The target is a NADH dehydrogenase subunit from Methanospirillum; the sequence shown may be one domain of it.

Target: MRKEGQETIEVTLQTLASEVQKQKDIGSRLVQICCARIGDDFELHYSFEHVDQDQKFKFVDLKLITDAGSPINSITGIYFAAFGYENEISDLYGLKIQGNLLDFKGTFITTSIPYPFGKPTVAKKEGA

Starting binder, a nanobody, numbered sequentially along the chain: DVQLVESGGGLVQPGGSLRLSCAYSGSGYKVFVVDWYRQAPGKERELVAGIPLFLKGDADSTNYADSVKGRFTISRDSAKNTVYLQMNSLKPEDTAVYYCNAEAMRGRRGDNYWGQGTQVTVSS

Co-folded model of the target and the binder:
Amino acid sequence: MRKEGQETIEVTLQTLASEVQKQKDIGSRLVQICCARIGDDFELHYSFEHVDQDQKFKFVDLKLITDAGSPINSITGIYFAAFGYENEISDLYGLKIQGNLLDFKGTFITTSIPYPFGKPTVAKKEGA
Amino acid sequence: DVQLVESGGGLVQPGGSLRLSCAYSGSGYKVFVVDWYRQAPGKERELVAGIPLFLKGDADSTNYADSVKGRFTISRDSAKNTVYLQMNSLKPEDTAVYYCNAEAMRGRRGDNYWGQGTQVTVSS
């Protein structure tokens, strides 16, 4: 059951950075970034929390649906802590996240096959 | 944990100046970004200014809210583990509790840490 103070905002590749900046502007904490494969697409959730003026927790979830070929702009320029989540997602799903300030180029997570959670017919690990 | 201690707040007349300090510390942590926020009564907290600490010689990465550009300057003294907010040409609307926030890492994951705040009151 969803608790009061939770909100999901649908974002696009073009609006992601501005919506993340809105969270930064009010001092939200980046809770996590997670990814799930949904058919041929991927669903990402950028999760934030803050305490409002009434000292109540507010949770904001930015939901992005995208495909494997479309680059995603890194949010590490807004939240440096995102680097770990972004590297994990890139390593596990093969999604193209650009501009990560601390990019491990596919070597953040060791796997027995490249992109084990990605689309199986096109996933290949590129050399550094 | 990362500890942040703000200082330098007080009462000042419009047009005056204050310099806030944020001293940060934390054994086993590396602080990458320090931001100043402010919160006036009955309002949401808002970002005032931010400075990355991991980029050497790159003051170009400092940022400011539009409402303070040209009046406030964020700076750092890495030898003292301190970030400063120089506030000039203060206006009554700058009245707020000012907080510093540090984004810091231990291992491969980071988190945000807050100070307790320092009151700035601009009143004629």

Nothing here was measured at the bench: the structures, contacts and effects described all come from a structure prediction model.

## Step 1: Asp35 to Glu, Glu103 to Asp

Two acidic residues of the starting design change together, and each keeps its negative charge. Asp35, in CDR1, forms a salt bridge with the target's Lys24. Glu103, in CDR3, lies against the target's Tyr79 and Phe80, and its side chain hydrogen-bonds to the backbone of Phe80 and Ala81. The first change lengthens a side chain by one carbon; the second shortens one by the same amount.

The pair is predicted to be strongly deleterious, so the starting design remains the best design so far. The model no longer settles on a trustworthy placement of the binder, which leaves no new contacts to interpret. Since charge is preserved at both positions, side-chain length is the likelier problem, though the two changes cannot be separated.

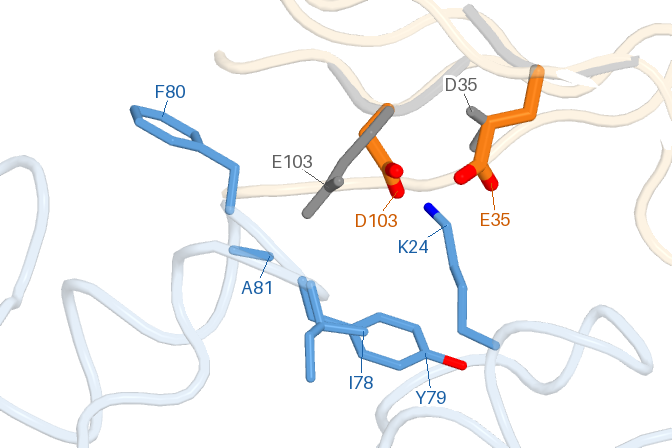
Asp35 to Glu and Glu103 to Asp, laid onto the earlier design's pose, with the old side chains in gray, the new ones in orange and the target's Lys24, Ile78, Tyr79, Phe80 and Ala81 in blue. Dashes in these pictures mark polar contacts in a single prediction; a bond that most other predictions lack is treated as absent in the text.

## Step 2: Phe54 to Leu, Arg109 to His

Phe54, in CDR2, rests on the target's Phe80 and Leu101. Arg109, in CDR3, lies along the target's Tyr85 and forms a salt bridge with Glu88. The changes replace an aromatic ring with a smaller aliphatic group, and a long charged side chain with a shorter, weakly basic one.

Together they are predicted to be neutral, and the starting design stays in place. Yet neither Leu54 nor His109 keeps a lasting contact with the target, and the binder's Met105 and Arg108 also lose theirs, with Phe83 and Phe108. The contacts alone would suggest a penalty, and they do not explain why none appears.

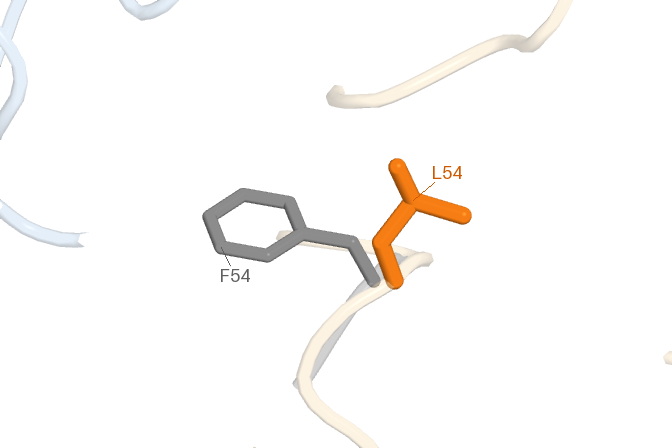
Phe54 to Leu, with the old binder laid onto the new pose; no target residue lies close enough to be drawn.

## Step 3: Gly57 to Ser, Asp111 to Gly

Gly57, in CDR2, has no lasting contact with the target. Asp111, in CDR3, forms a salt bridge with the target's Arg29. One change adds a small polar side chain; the other removes a charged one altogether.

The combination is predicted to be deleterious, and the starting design is kept. Ser57 is as detached from the target as Gly57 was, while Gly111 has no side chain with which to answer Arg29. Loss of that charge pair is the plausible reason, although an indirect effect of Ser57 cannot be excluded.

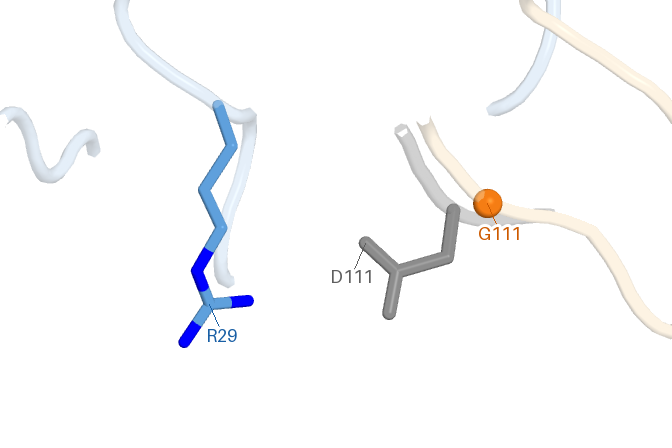
Asp111 to Gly, beside the target's Arg29.

## Step 4: Arg108 to Pro, Asp111 to Glu

Arg108, in CDR3, lies against the target's Phe108, a residue that happens to share its number. Asp111 again starts out paired with the target's Arg29. Proline is compact, rigid and uncharged; glutamate keeps the acid of aspartate but carries it on a longer side chain.

This pair, too, is predicted to be deleterious, and the starting design remains the reference. Pro108 only grazes the target's Gly84, and Glu111 finds no stable partner despite its charge. Proline is probably too small to replace the cover that arginine gives Phe108, but the share of each change is unknown.

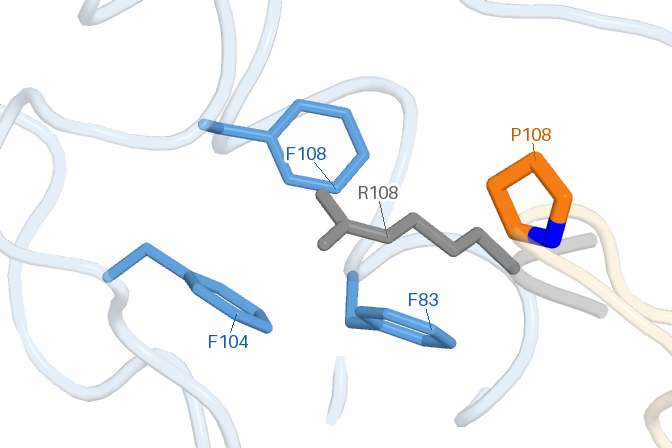
Arg108 to Pro, near the target's Phe83, Phe104 and Phe108.

## Step 5: Arg108 to Phe, Asp111 to Tyr

The same two CDR3 positions change again, this time both to aromatic residues. As before, Arg108 covers the target's Phe108 and Asp111 holds Arg29 through a salt bridge. Both of the binder's charges are given up.

The result is predicted to be neutral, so the starting design is still the one carried forward. Phe108 of the binder now touches both Phe83 and Phe108 of the target. Tyr111 makes no lasting contact, but the neighboring Asn112 of the binder comes to rest on Arg29. The added aromatic contact may offset the lost salt bridge.

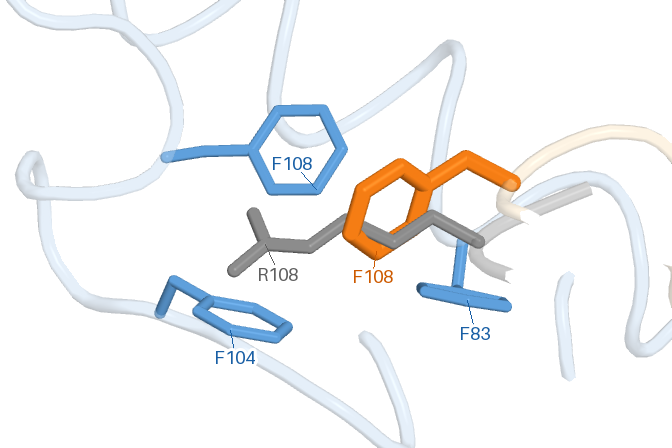
Arg108 to Phe, near the target's Phe83, Phe104 and Phe108.

## Step 6: Asp35 to Met, Arg108 to Lys

Asp35 returns, with its salt bridge to the target's Lys24, and Arg108 with its contact on Phe108. Methionine is similar in reach to a longer acid but has no charge. Lysine keeps arginine's positive charge on a slimmer, more flexible side chain.

Here the model predicts a strongly deleterious effect, and the starting design stays. The binder's placement becomes too uncertain for individual contacts to be read. Methionine cannot pair with Lys24, which is a likely part of the trouble; what Lys108 contributes is unresolved.

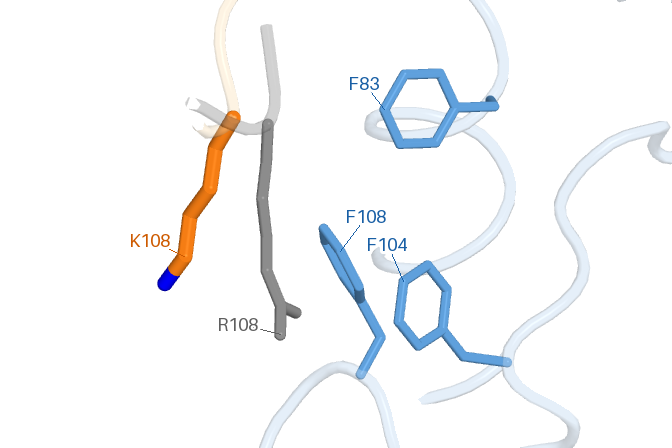
Arg108 to Lys, laid onto the earlier design's pose, near the target's Phe83, Phe104 and Phe108.

## Step 7: Gly110 to Ala, Asn112 to Phe

Both residues sit in CDR3 and make only glancing contact: Gly110 with the target's Ala81, Asn112 with Arg29 and Leu30. The first change adds a single methyl group. The second exchanges a small polar side chain for a large aromatic one.

The pair is predicted to be beneficial, and both changes are carried forward in a new best design so far. Ala110 now sits firmly against Ala81, while Phe112 spreads over Arg29, Leu30, Tyr79 and Ala81. The larger nonpolar surface probably accounts for the gain, with the two contributions undivided.

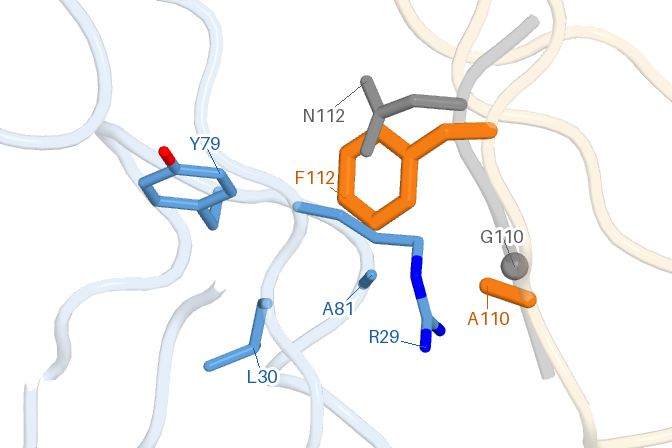
Asn112 to Phe and Gly110 to Ala, beside the target's Arg29, Leu30, Tyr79 and Ala81.

## Step 8: Asp111 to Gly, Phe112 to Asn

This step restores asparagine at position 112, while keeping Ala110, and removes the side chain at 111. Before the change, Asp111 is paired with the target's Arg29 and Phe112 covers Arg29, Leu30, Tyr79 and Ala81.

The effect is predicted to be deleterious, and the design from step 7 is retained. Gly111 makes no lasting contact, and Asn112 merely brushes Arg29 and Leu30. Both a charge pair and a broad nonpolar contact disappear, so the loss is unsurprising but cannot be assigned to either one.

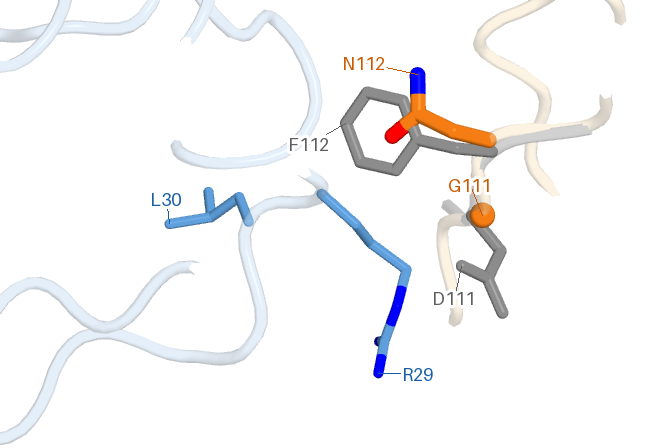
Phe112 to Asn and Asp111 to Gly, with the old binder laid onto the new pose, beside the target's Arg29 and Leu30.

## Step 9: Phe32 to Gly, Asp35 to Gln

Both changes fall in CDR1. Phe32 lies on the target's Phe80, and Asp35 forms its salt bridge with Lys24. Glycine removes the aromatic side chain entirely; glutamine is polar but uncharged.

Together they are predicted to be strongly deleterious, and the step 7 design remains the best. No dependable placement emerges, so the new contacts are unknown. The design gives up a nonpolar contact and a charge pair at once, and either loss could matter.

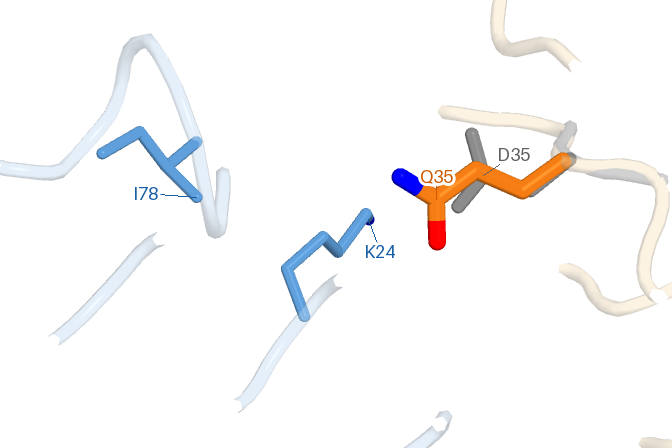
Asp35 to Gln, laid onto the earlier design's pose, near the target's Lys24 and Ile78.

## Step 10: Arg108 to Ser, Phe112 to Arg

In the best design so far, Arg108 not only lies on the target's Phe108 but also hydrogen-bonds to its backbone through the side chain. Phe112 covers Arg29, Leu30, Tyr79 and Ala81. Serine is much shorter than arginine, and arginine at 112 brings a positive charge in place of a ring.

This is predicted to be strongly deleterious, and the step 7 design stays. Ser108 loses touch with the target, Arg112 ends up against Lys24, and Asp111 gives up its salt bridge with Arg29. Repulsion between Arg112 and Lys24, both positive, is a probable contributor.

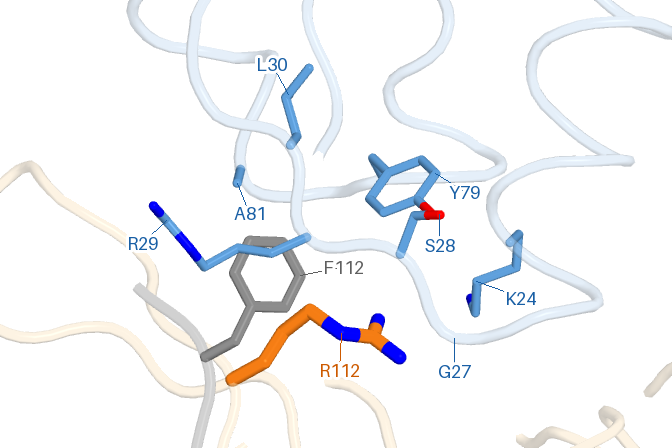
Phe112 to Arg, among the target's Lys24, Gly27, Ser28, Arg29, Leu30, Tyr79 and Ala81.

## Step 11: Pro52 to Met, Leu55 to Ile

Attention moves to CDR2, where neither Pro52 nor Leu55 has a lasting contact with the target. Methionine offers a longer, flexible nonpolar side chain. Isoleucine has the same composition as leucine but branches closer to the backbone.

The pair is predicted to be beneficial and joins Ala110 and Phe112 in the new best design so far. Met52 reaches Gly77, Phe80 and Leu101 of the target, and Ile55 settles on Leu101. New nonpolar contact is the natural explanation, shared between the two changes in unknown proportion.

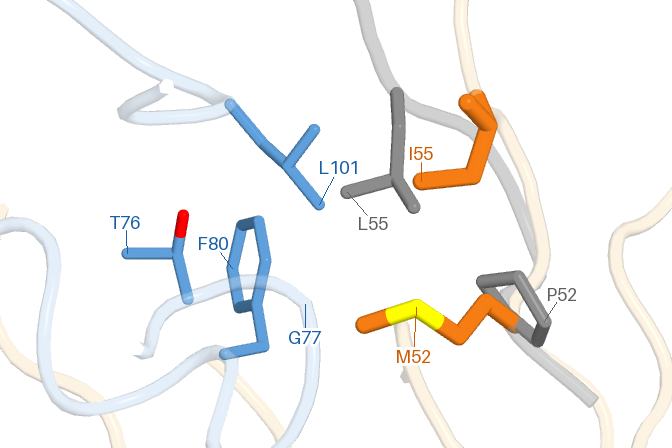
Pro52 to Met and Leu55 to Ile, near the target's Thr76, Gly77, Phe80 and Leu101.

## Step 12: Phe32 to Ile, Leu53 to Arg

Phe32, in CDR1, still lies on the target's Phe80. Leu53, in CDR2, has no lasting target contact. One change swaps an aromatic side chain for a branched aliphatic one; the other puts a positive charge where a nonpolar group had been.

The model predicts a beneficial effect, and both changes are carried forward. Ile32 keeps the contact with Phe80, and the binder's Met105 and Ala110 now reach Phe80 as well, while Met52 lets go of Gly77. Arg53 touches nothing lastingly. The smaller Ile32 may let its neighbors share Phe80, but any role for Arg53 is not visible in the contacts.

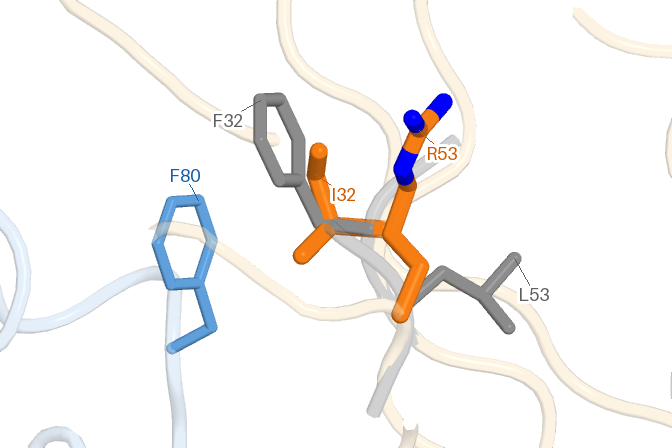
Phe32 to Ile and Leu53 to Arg, near the target's Phe80.

## Step 13: Ile32 to Tyr, Phe112 to Tyr

Tyrosine is introduced in CDR1 and CDR3 at once. Ile32 rests on the target's Phe80; Phe112 covers Arg29, Leu30, Tyr79 and Ala81. At 112, the change amounts to adding one hydroxyl group to the ring.

The pair is predicted to be deleterious, and the step 12 design is kept. Tyr32 still touches Phe80, and Tyr112 keeps Arg29, Tyr79 and Ala81 but loses Leu30. A polar hydroxyl may be less welcome beside this largely nonpolar patch, although the changes were not tested apart.

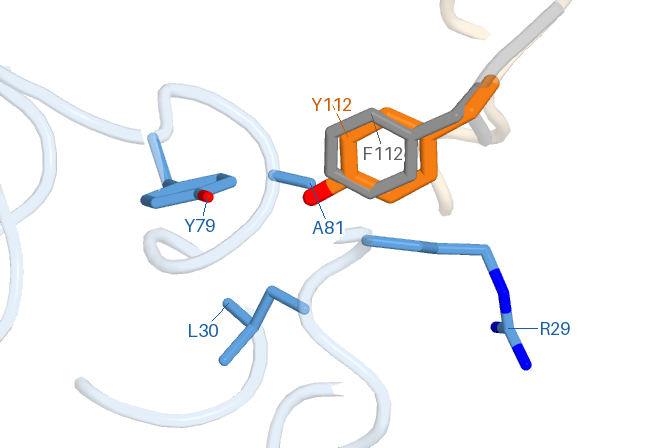
Phe112 to Tyr, beside the target's Arg29, Leu30, Tyr79 and Ala81.

## Step 14: Asp35 to Gln, Arg108 to Met

Asp35 holds Lys24 by a salt bridge. Arg108 now covers both Phe104 and Phe108 of the target and hydrogen-bonds to the backbone of Phe108. Both changes replace a charged side chain with an uncharged one.

They are predicted to be strongly deleterious, leaving the step 12 design in place. Gln35 still lies against Lys24 but without the salt bridge, and Met108 only skims Phe83. The loss of charged and polar interactions at both sites is the likely cause.

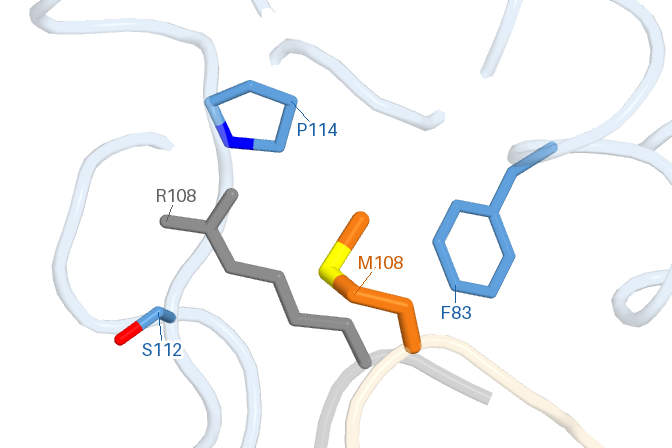
Arg108 to Met, with the old binder laid onto the new pose, near the target's Phe83, Ser112 and Pro114.

## Step 15: Arg109 to Tyr, Phe112 to Val

In the best design so far, Arg109 makes only slight contact with the target's Phe83, whereas Phe112 has its broad contact with Arg29, Leu30, Tyr79 and Ala81. Tyrosine replaces a charge with a polar ring; valine stays nonpolar but is far smaller than phenylalanine.

The outcome is predicted to be deleterious, and the step 12 design continues. Tyr109 touches Phe83 as lightly as Arg109 did. Val112 has no lasting contact, and Met105 of the binder also loses Phe83. Valine is probably too small to fill the space that phenylalanine occupies.

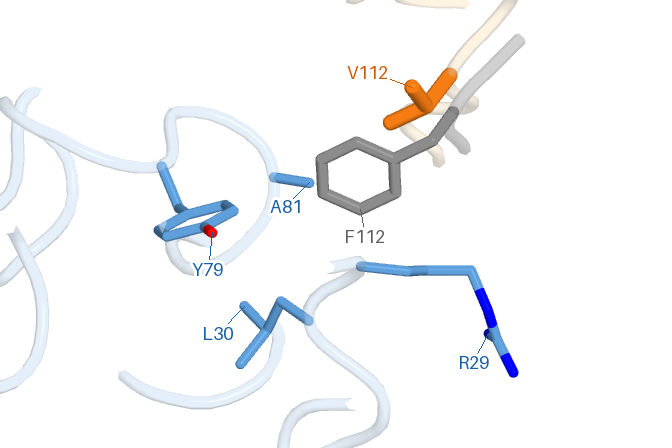
Phe112 to Val, beside the target's Arg29, Leu30, Tyr79 and Ala81.

## Step 16: Glu103 to Phe, Ala110 to Ser

Glu103 now forms a salt bridge with Lys24, in addition to lying on Tyr79 and Phe80 and hydrogen-bonding to the backbone of Phe80 and Ala81. Ala110 sits on Phe80 and Ala81. Phenylalanine trades the acid for a ring, and serine adds a hydroxyl to alanine's small side chain.

A strongly deleterious effect is predicted, and the step 12 design stands. The placement is again too uncertain to yield contacts. Phenylalanine cannot replace the acid's charge pairing, a likely factor, while the effect of Ser110 remains hidden.

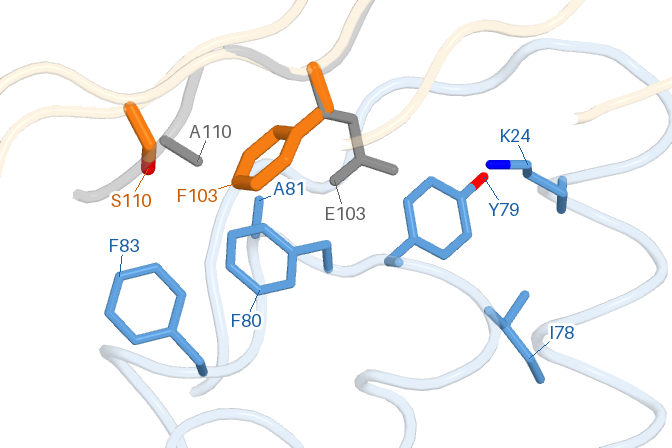
Glu103 to Phe and Ala110 to Ser, laid onto the earlier design's pose, near the target's Lys24, Ile78, Tyr79, Phe80, Ala81 and Phe83.

## Step 17: Ile32 to Lys, Asp35 to Asn

Both CDR1 positions change once more. Ile32 lies on the target's Phe80, and Asp35 is paired with Lys24. Lysine introduces a positive charge, while asparagine matches aspartate closely in size but lacks its charge.

The pair is predicted to be deleterious, and the step 12 design is not displaced. Lys32 still lies along Phe80, but Asn35 barely meets Lys24, and the binder's Ile55 loses its contact with Phe80. The missing negative charge at 35 is a reasonable explanation, with Lys32 a possible contributor.

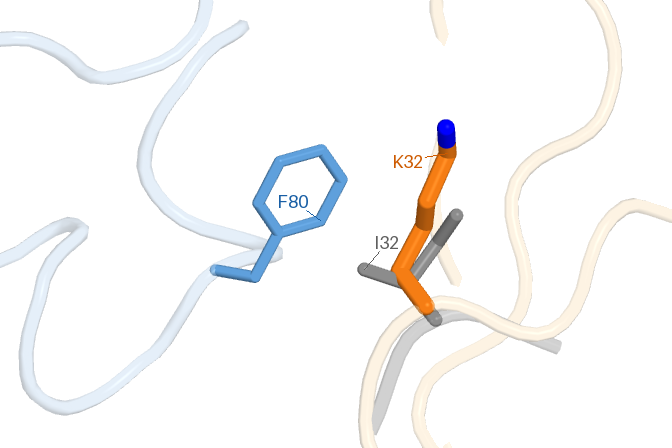
Ile32 to Lys, near the target's Phe80.

## The final design

The best design overall is the one reached in step 12. It carries Ile32, Met52, Arg53, Ile55, Ala110 and Phe112, and is predicted to be far better than the starting design, with a confidently modelled interface.

Final binder: DVQLVESGGGLVQPGGSLRLSCAYSGSGYKVIVVDWYRQAPGKERELVAGIMRFIKGDADSTNYADSVKGRFTISRDSAKNTVYLQMNSLKPEDTAVYYCNAEAMRGRRADFYWGQGTQVTVSS

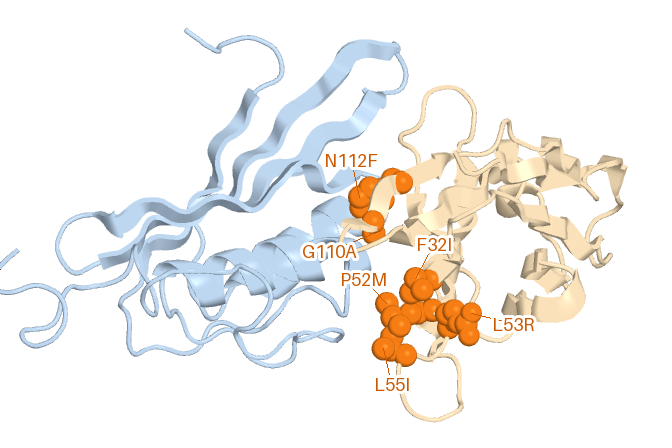
The whole final complex, with the target in pale blue, the binder in pale orange and the side chains that differ from the start as orange spheres.

## What this target wants from a binder

The predictions favor a binder that joins well-placed acids to a nonpolar surface. The acids answer the target's Lys24. Asp35 is the choice to keep: Glu, Met, Gln and Asn all accompany losses, though always alongside another change. Glu103 deserves the same caution, since both Asp and Phe there coincide with large losses.

Around the target's Phe80, Ala81 and Leu101, compact or flexible nonpolar side chains are favored: Ile32, Met52, Ile55 and Ala110. Position 112 wants a large nonpolar ring, able to cover Arg29, Leu30, Tyr79 and Ala81. Asn, Arg, Tyr and Val all fare worse there, again in paired changes, and a positive charge near Lys24 looks especially unwise.

Position 108 suits arginine, which reaches the target's Phe104 and Phe108. Phenylalanine appears tolerable in the starting design, while Pro, Lys, Ser and Met appear only in losing pairs. At 111 the evidence is mixed: Gly and Glu accompany losses, yet Tyr is part of a neutral pair, and the salt bridge from Asp111 to Arg29 is not among the final design's main contacts. Positions 54 and 109 seem more forgiving, as their joint change to Leu and His is neutral.

The main things to avoid are removing the acids that face Lys24, adding positive charge beside it, and shrinking the ring at 112.